# A minibinder for Rhodococcus tRNA (Guanine-N1)-methyltransferase

The target is tRNA (Guanine-N1)-methyltransferase from Rhodococcus.

Target sequence: MDIPPLHEDLPTVRAWVQESTVWTARRGGRLVGAVRGTADGTAWQIGRLMVAPDLAGNGLGRRLLQHVEQNAPEHTTSFELFTGSKSVRNIRLYTRAGYSQLPPDPSHIPGVVYLSKPNAINSD

Starting binder sequence: SDIEELHIDLYKFFEKAVGIDGAELDNDGDNFSVTITTGDDEGLKEFKDFVKSLLKKYKKNKKIKKALEEALEAIEKGERVLNIEFKGV

All structures and binding effects described here are predicted by computation, and none is measured.

## Round 1: E4R and H7V

In the E4R/H7V variant, the predicted interaction with the target is weakened. In the starting binder's first helix, Glu4 lies against the target's like-charged Asp54, while His7 touches target Val32, Val51, Ala52 and Pro53 and hydrogen-bonds to the Ala52 backbone. The variant cannot be placed reliably. Losing the histidine ring may outweigh any relief of charge repulsion, but the changes are not separated. The starting design remains the parent sequence.

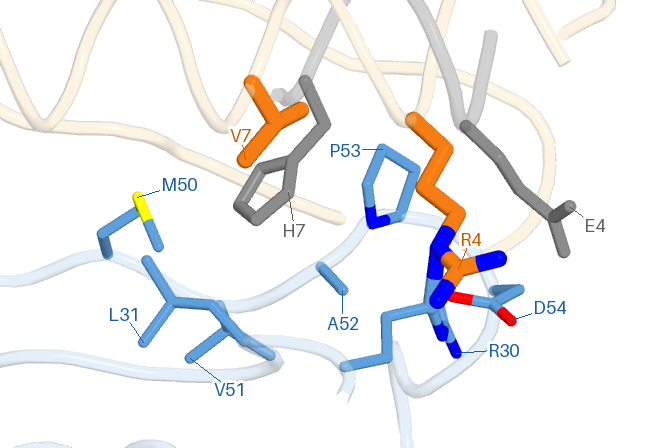
H7V and E4R near target Val51, Ala52, Pro53 and Asp54, with old side chains gray, new ones orange and target residues blue. Here and below, any dashes link polar atoms that lie close in one sampled model; only those that persist from model to model count as bonds in the text.

## Round 2: L25Y

As a result of L25Y, predicted affinity decreases. Leu25, on the binder's first strand, pairs its backbone with target Leu49 and rests against target Met50. No dependable binding mode emerges with tyrosine, whose larger, polar-tipped ring may fit poorly beside the paired strands. Leucine stays.

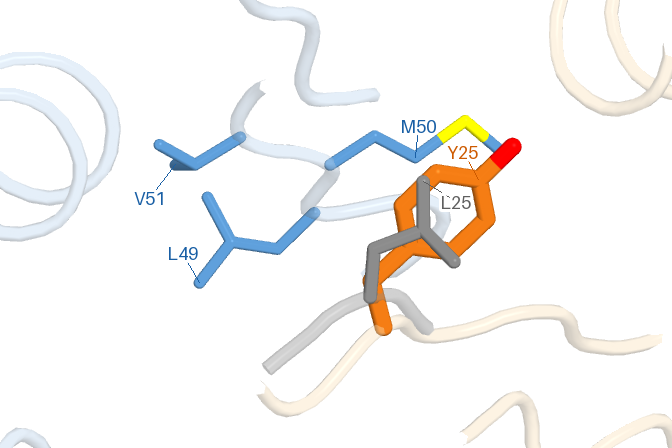
L25Y beside target Leu49, Met50 and Val51.

## Round 3: E24F and N27E

For the E24F/N27E variant, the computed strength of binding shrinks. On the binder's first strand, Glu24 hydrogen-bonds to target Thr83, Asn90 and Tyr94, while Asn27 touches target Val51 and bonds through its backbone to Asn90. A phenylalanine side chain cannot replace the glutamate's hydrogen bonds, a plausible cost, although the variant's placement is uncertain and either change could be responsible. Neither is kept.

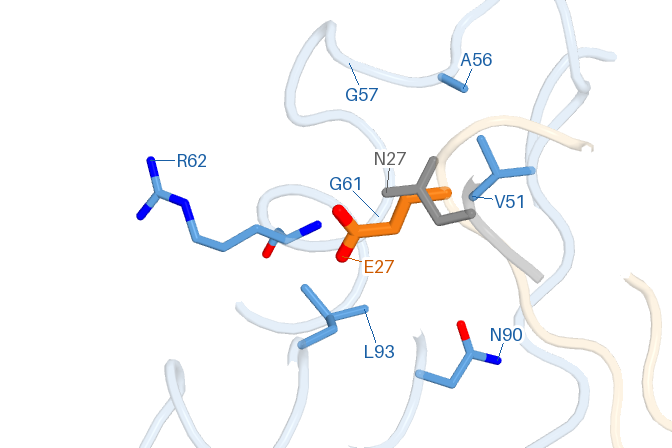
N27E near target Val51, Ala56 and Asn90, with the variant laid onto the earlier design's pose.

## Round 4: H7N

H7N has an unfavorable predicted effect on binding, and the modelled complex is no longer well defined. Asparagine can still form hydrogen bonds, but it lacks the ring that binder His7 lays against target Val32 and Val51 through Pro53. This suggests that covering the nonpolar patch matters more than polarity alone. The parent sequence is unchanged.

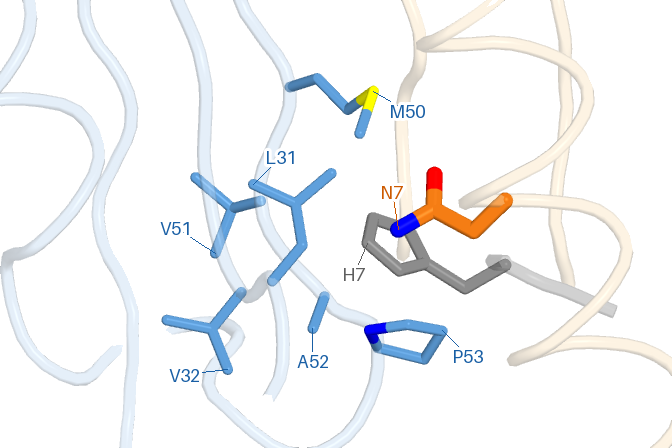
H7N among target Leu31, Val32 and Met50 through Pro53.

## Round 5: A23F and E85R

In the A23F/E85R variant, the modelled interaction is weakened. Binder Ala23, on the first strand, only grazes target Arg48, Leu49 and Met50, and binder Glu85, on the third, has no lasting partner. A phenyl ring may crowd the strand pairing, but without a trustworthy structure the loss cannot be assigned to either change. Both are dropped.

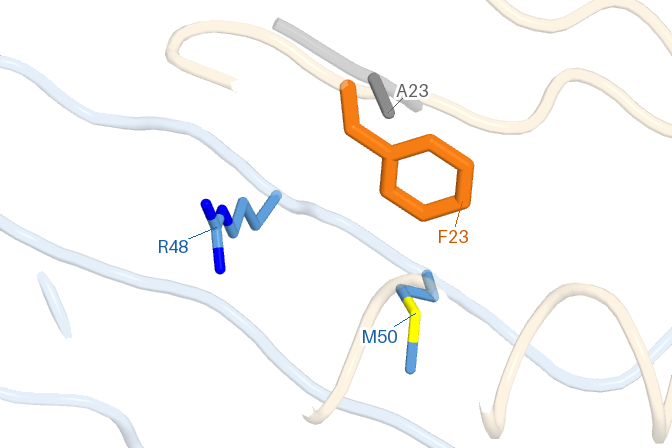
A23F beside target Arg48 and Met50.

## Round 6: D21Y and A23W

As a result of D21Y and A23W, affinity is predicted to decrease. Binder Asp21 lightly brushes target Arg48 and Phe82, on the same strand as Ala23. The variant finds no convincing position on the target. A further loss with a bulky residue 23 hints at limited room there, though Tyr21 may also contribute. The parent sequence stands.

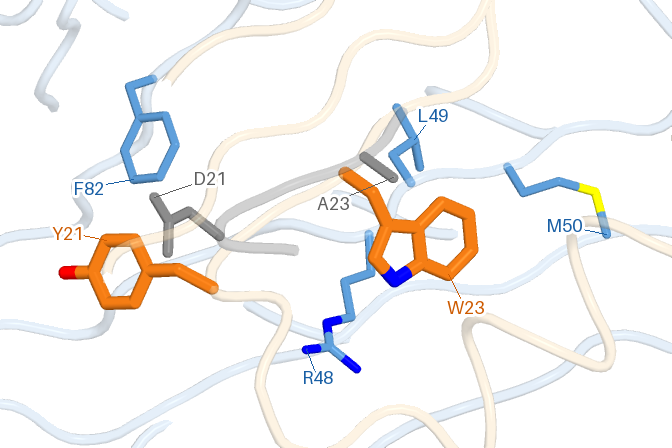
A23W and D21Y near target Arg48, Leu49, Met50 and Phe82.

## Round 7: Y11F and L25Y

For the Y11F/L25Y variant, predicted binding strength shrinks. Tyr11, in the binder's first helix, lies against target Leu31, Ala34 and Met50, the last of which also meets binder Leu25. The new contacts cannot be established. Because L25Y is unfavorable alone, the result says little about the Tyr11 hydroxyl. Neither change is retained.

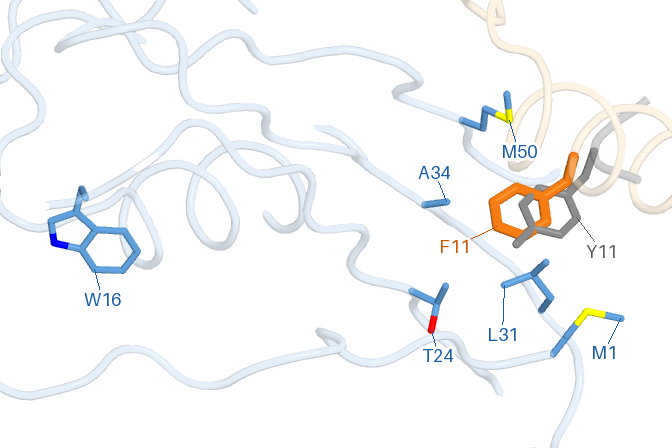
Y11F near target Trp16, Leu31, Ala34 and Met50.

## Round 8: T35N and N83Y

Together, T35N and N83Y have a strongly favorable effect on predicted binding. On the binder's second strand, Thr35 touches target Gly84 and hydrogen-bonds to Ser87, whereas Asn35 bonds to both target Thr83 and Ser87. On the third strand, Tyr83 takes over the contact of Asn83 with target Lys86. The amide may bridge the polar groups better, and the ring may cover more of the lysine's aliphatic stem, but their shares are unknown.

Elsewhere, binder Ile8 gains contact with target Leu31, and binder Asp21 and Ala23 engage target Arg48, while binder His7 loses its Val51 contact and its bond to Ala52. This variant becomes the parent sequence.

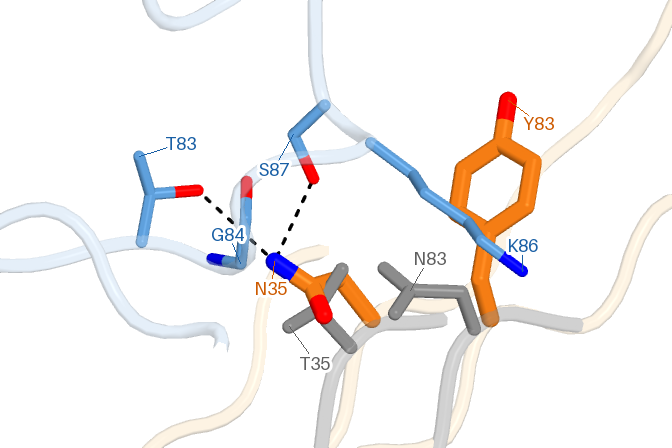
T35N and N83Y beside target Thr83, Gly84, Lys86 and Ser87.

## Round 9: H7F

In the H7F variant, the predicted interaction is strengthened. Binder His7 now touches target Leu31, Val32, Ala52 and Pro53 without a hydrogen bond. Phe7 keeps these neighbors and also reaches target Met50 and Val51. A nonpolar ring of slightly greater size probably suits this hydrophobic patch because it buries no unpaired polar atoms. H7F is carried forward.

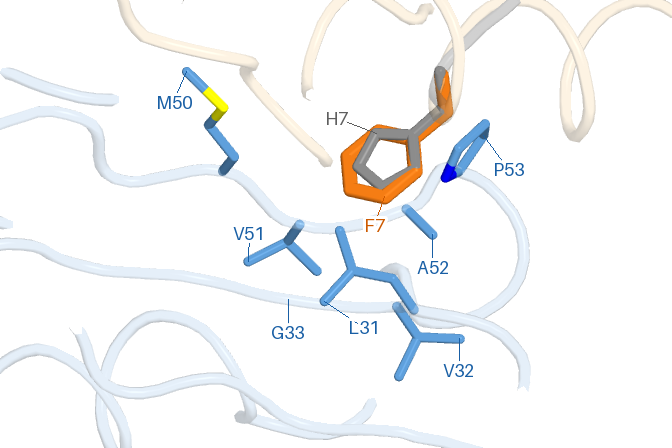
H7F among target Leu31, Val32 and Met50 through Pro53.

## Round 10: F7W and Y11L

As a result of F7W and Y11L, computed affinity decreases sharply. Binder Phe7 and Tyr11 jointly cover the target surface around Leu31 and Met50, and their replacement leaves no credible bound arrangement. Tryptophan may be too large, leucine may cover too little, or both. The parent sequence keeps Phe7 and Tyr11.

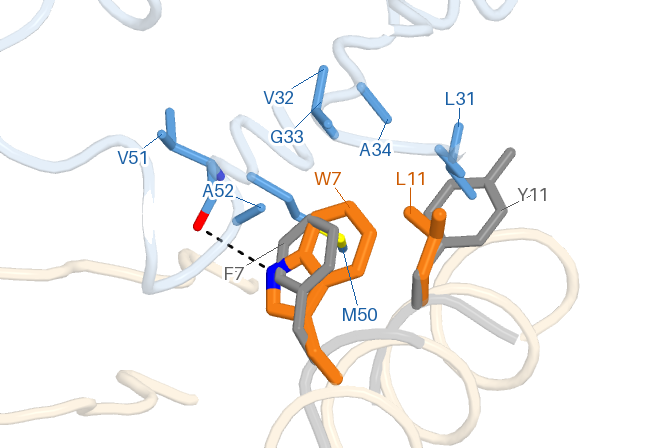
F7W and Y11L near target Leu31, Val32, Ala34 and Met50.

## Round 11: A17E and D28L

For the A17E/D28L variant, the modelled strength of binding shrinks greatly. Both positions lie in binder loops. Ala17 scarcely reaches target Arg14 and Arg48, whereas Glu17 forms a salt bridge with target Arg36. Leu28 still touches target Arg89 but forfeits the salt bridge made by Asp28. Binder Ile8 also leaves target Leu31, and binder Asp21 and Asn35 lose hydrogen bonds to target Arg48 and Thr83, respectively. The new ion pair apparently cannot offset these losses, and both changes are discarded.

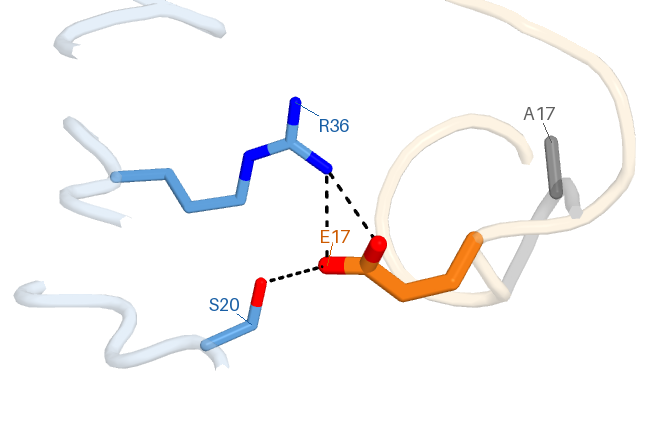
A17E near target Ser20 and Arg36, with the old binder laid onto the new pose.

## Round 12: L25Y

In the current parent sequence, L25Y has a strongly unfavorable predicted effect. Like leucine, binder Tyr25 pairs with the backbone of target Leu49 and touches Met50, so its own contacts do not explain the result. However, binder Phe14 loses target Met50, binder Ile8 loses target Leu31, and binder Asp21 loses its backbone bond to target Arg48. The larger ring may prop the surrounding interface apart. Leu25 is retained.

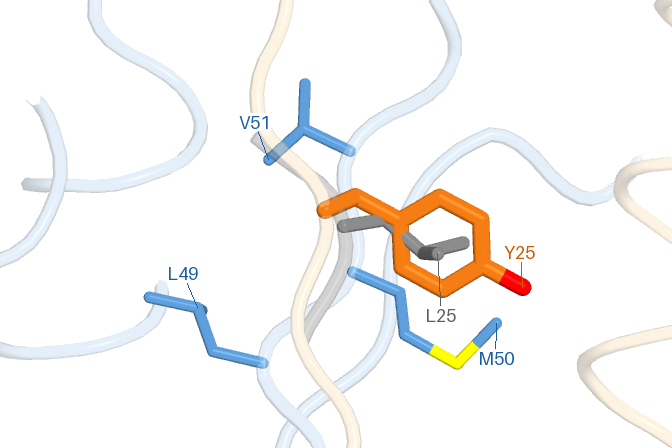
L25Y with target Leu49, Met50 and Val51.

## Round 13: V18E and D21W

In the V18E/D21W variant, the computed interaction is strengthened. Binder Val18, in a loop, merely skims target Trp16, whereas Glu18 forms a salt bridge with target Arg36. Binder Trp21 preserves the backbone bond of Asp21 to target Arg48 and adds contact with target Ile109. Both charge pairing and nonpolar burial may help. Binder Asn27 also gains hydrogen bonds to the target backbone at Ala52 and Ala56, while binder Asn35 loses its bond to target Thr83. Both changes enter the parent sequence.

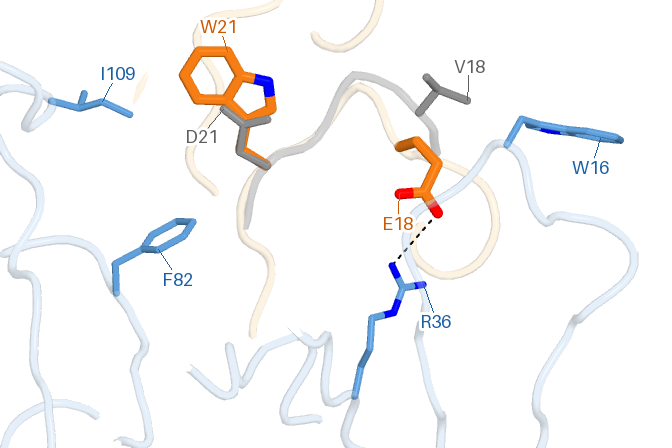
D21W and V18E near target Trp16, Arg36, Phe82 and Ile109.

## Round 14: F7V and A17Q

As a result of F7V and A17Q, expected affinity decreases steeply, and the binder's placement becomes unreliable. Valine is probably too short to span the patch that binder Phe7 covers, from target Leu31 across to Pro53. Binder Ala17 now bonds through its backbone to target Arg48, however, so glutamine could carry its own cost. Neither change is adopted.

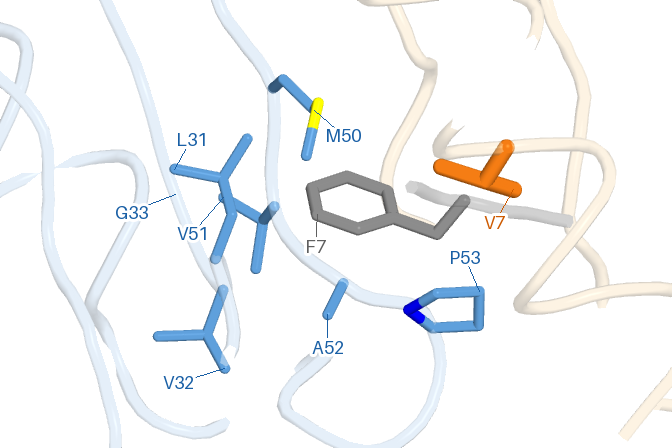
F7V among target Leu31, Val32 and Met50 through Pro53.

## Round 15: V81K and E85N

For the V81K/E85N variant, predicted binding strength shrinks markedly. On the binder's third strand, Val81 touches target Val112, and Lys81 extends to Ile109 and Pro110 as well. Binder residue 85 has no persistent contact in either form. Meanwhile, binder Ile8 loses target Leu31, and binder Leu25 and Asn27 lose bonds to the target backbone at Val51 and Ala52, respectively. A long, charged chain against a nonpolar loop may displace the binder, though V81K is not tested alone. The parent sequence stands.

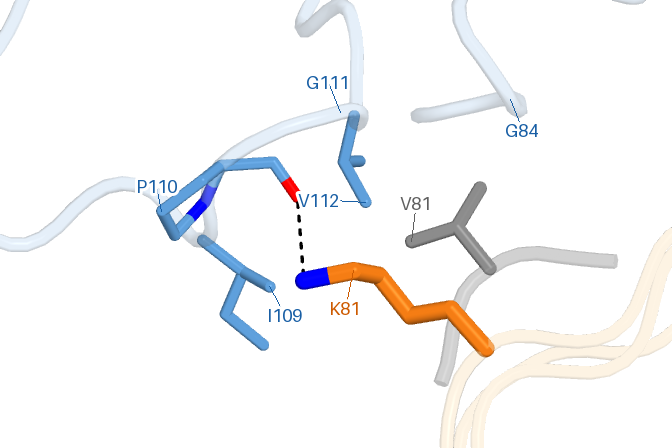
V81K beside target Ile109, Pro110, Gly111 and Val112.

## Round 16: E18V

E18V has an unfavorable effect on predicted binding. Binder Val18 gives up the glutamate's salt bridge with target Arg36 and finds no stable substitute, and binder Thr37 loses contact with target Val112. This reversal isolates one change from round 13 and indicates that Glu18 contributes when Trp21 is present, probably through its charge. Glu18 stays.

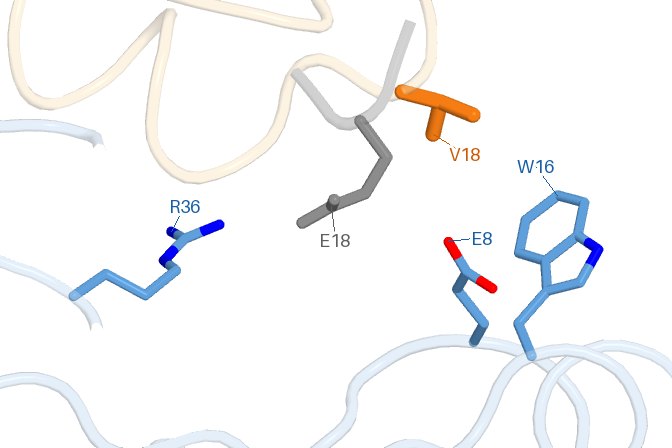
E18V near target Glu8, Trp16 and Arg36.

## What the target wants from a binder

The best design is the round 13 variant, which carries H7F, V18E, D21W, T35N and N83Y and is predicted to bind far better than the start.

Final binder sequence: SDIEELFIDLYKFFEKAEGIWGAELDNDGDNFSVNITTGDDEGLKEFKDFVKSLLKKYKKNKKIKKALEEALEAIEKGERVLYIEFKGV

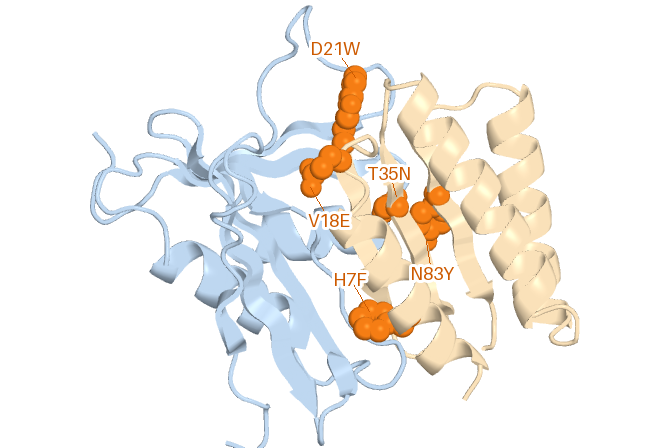
The whole final complex, with the target pale blue, the binder pale orange and the side chains that differ from the start as orange spheres.

The predictions favor a binder helix that covers the target's nonpolar surface at Leu31, Val32 and Met50 through Pro53. Phenylalanine is the best residue tried at binder position 7, with Ile3, Ile8, Tyr11 and Phe14 alongside it. They also favor a first strand that pairs with the target backbone at Arg48, Leu49 and Val51, carrying a small Ala23, an aliphatic Leu25 and a Glu24 that bonds to target Thr83, Asn90 and Tyr94.

Around this core, they favor an acidic binder residue 18 facing target Arg36. Aromatic binder residues 21 and 83 against target Ile109 and Lys86, and an amide at binder position 35 near target Ser87, are supported only as parts of paired changes.

The clearest things to avoid in the binder are tyrosine at 25, asparagine at 7 and valine at 18, each of which lowers predicted binding alone. With less certainty, paired changes argue against valine or tryptophan at 7, bulky rings at 23, lysine at 81, and nonpolar replacements for Glu24 or Asp28.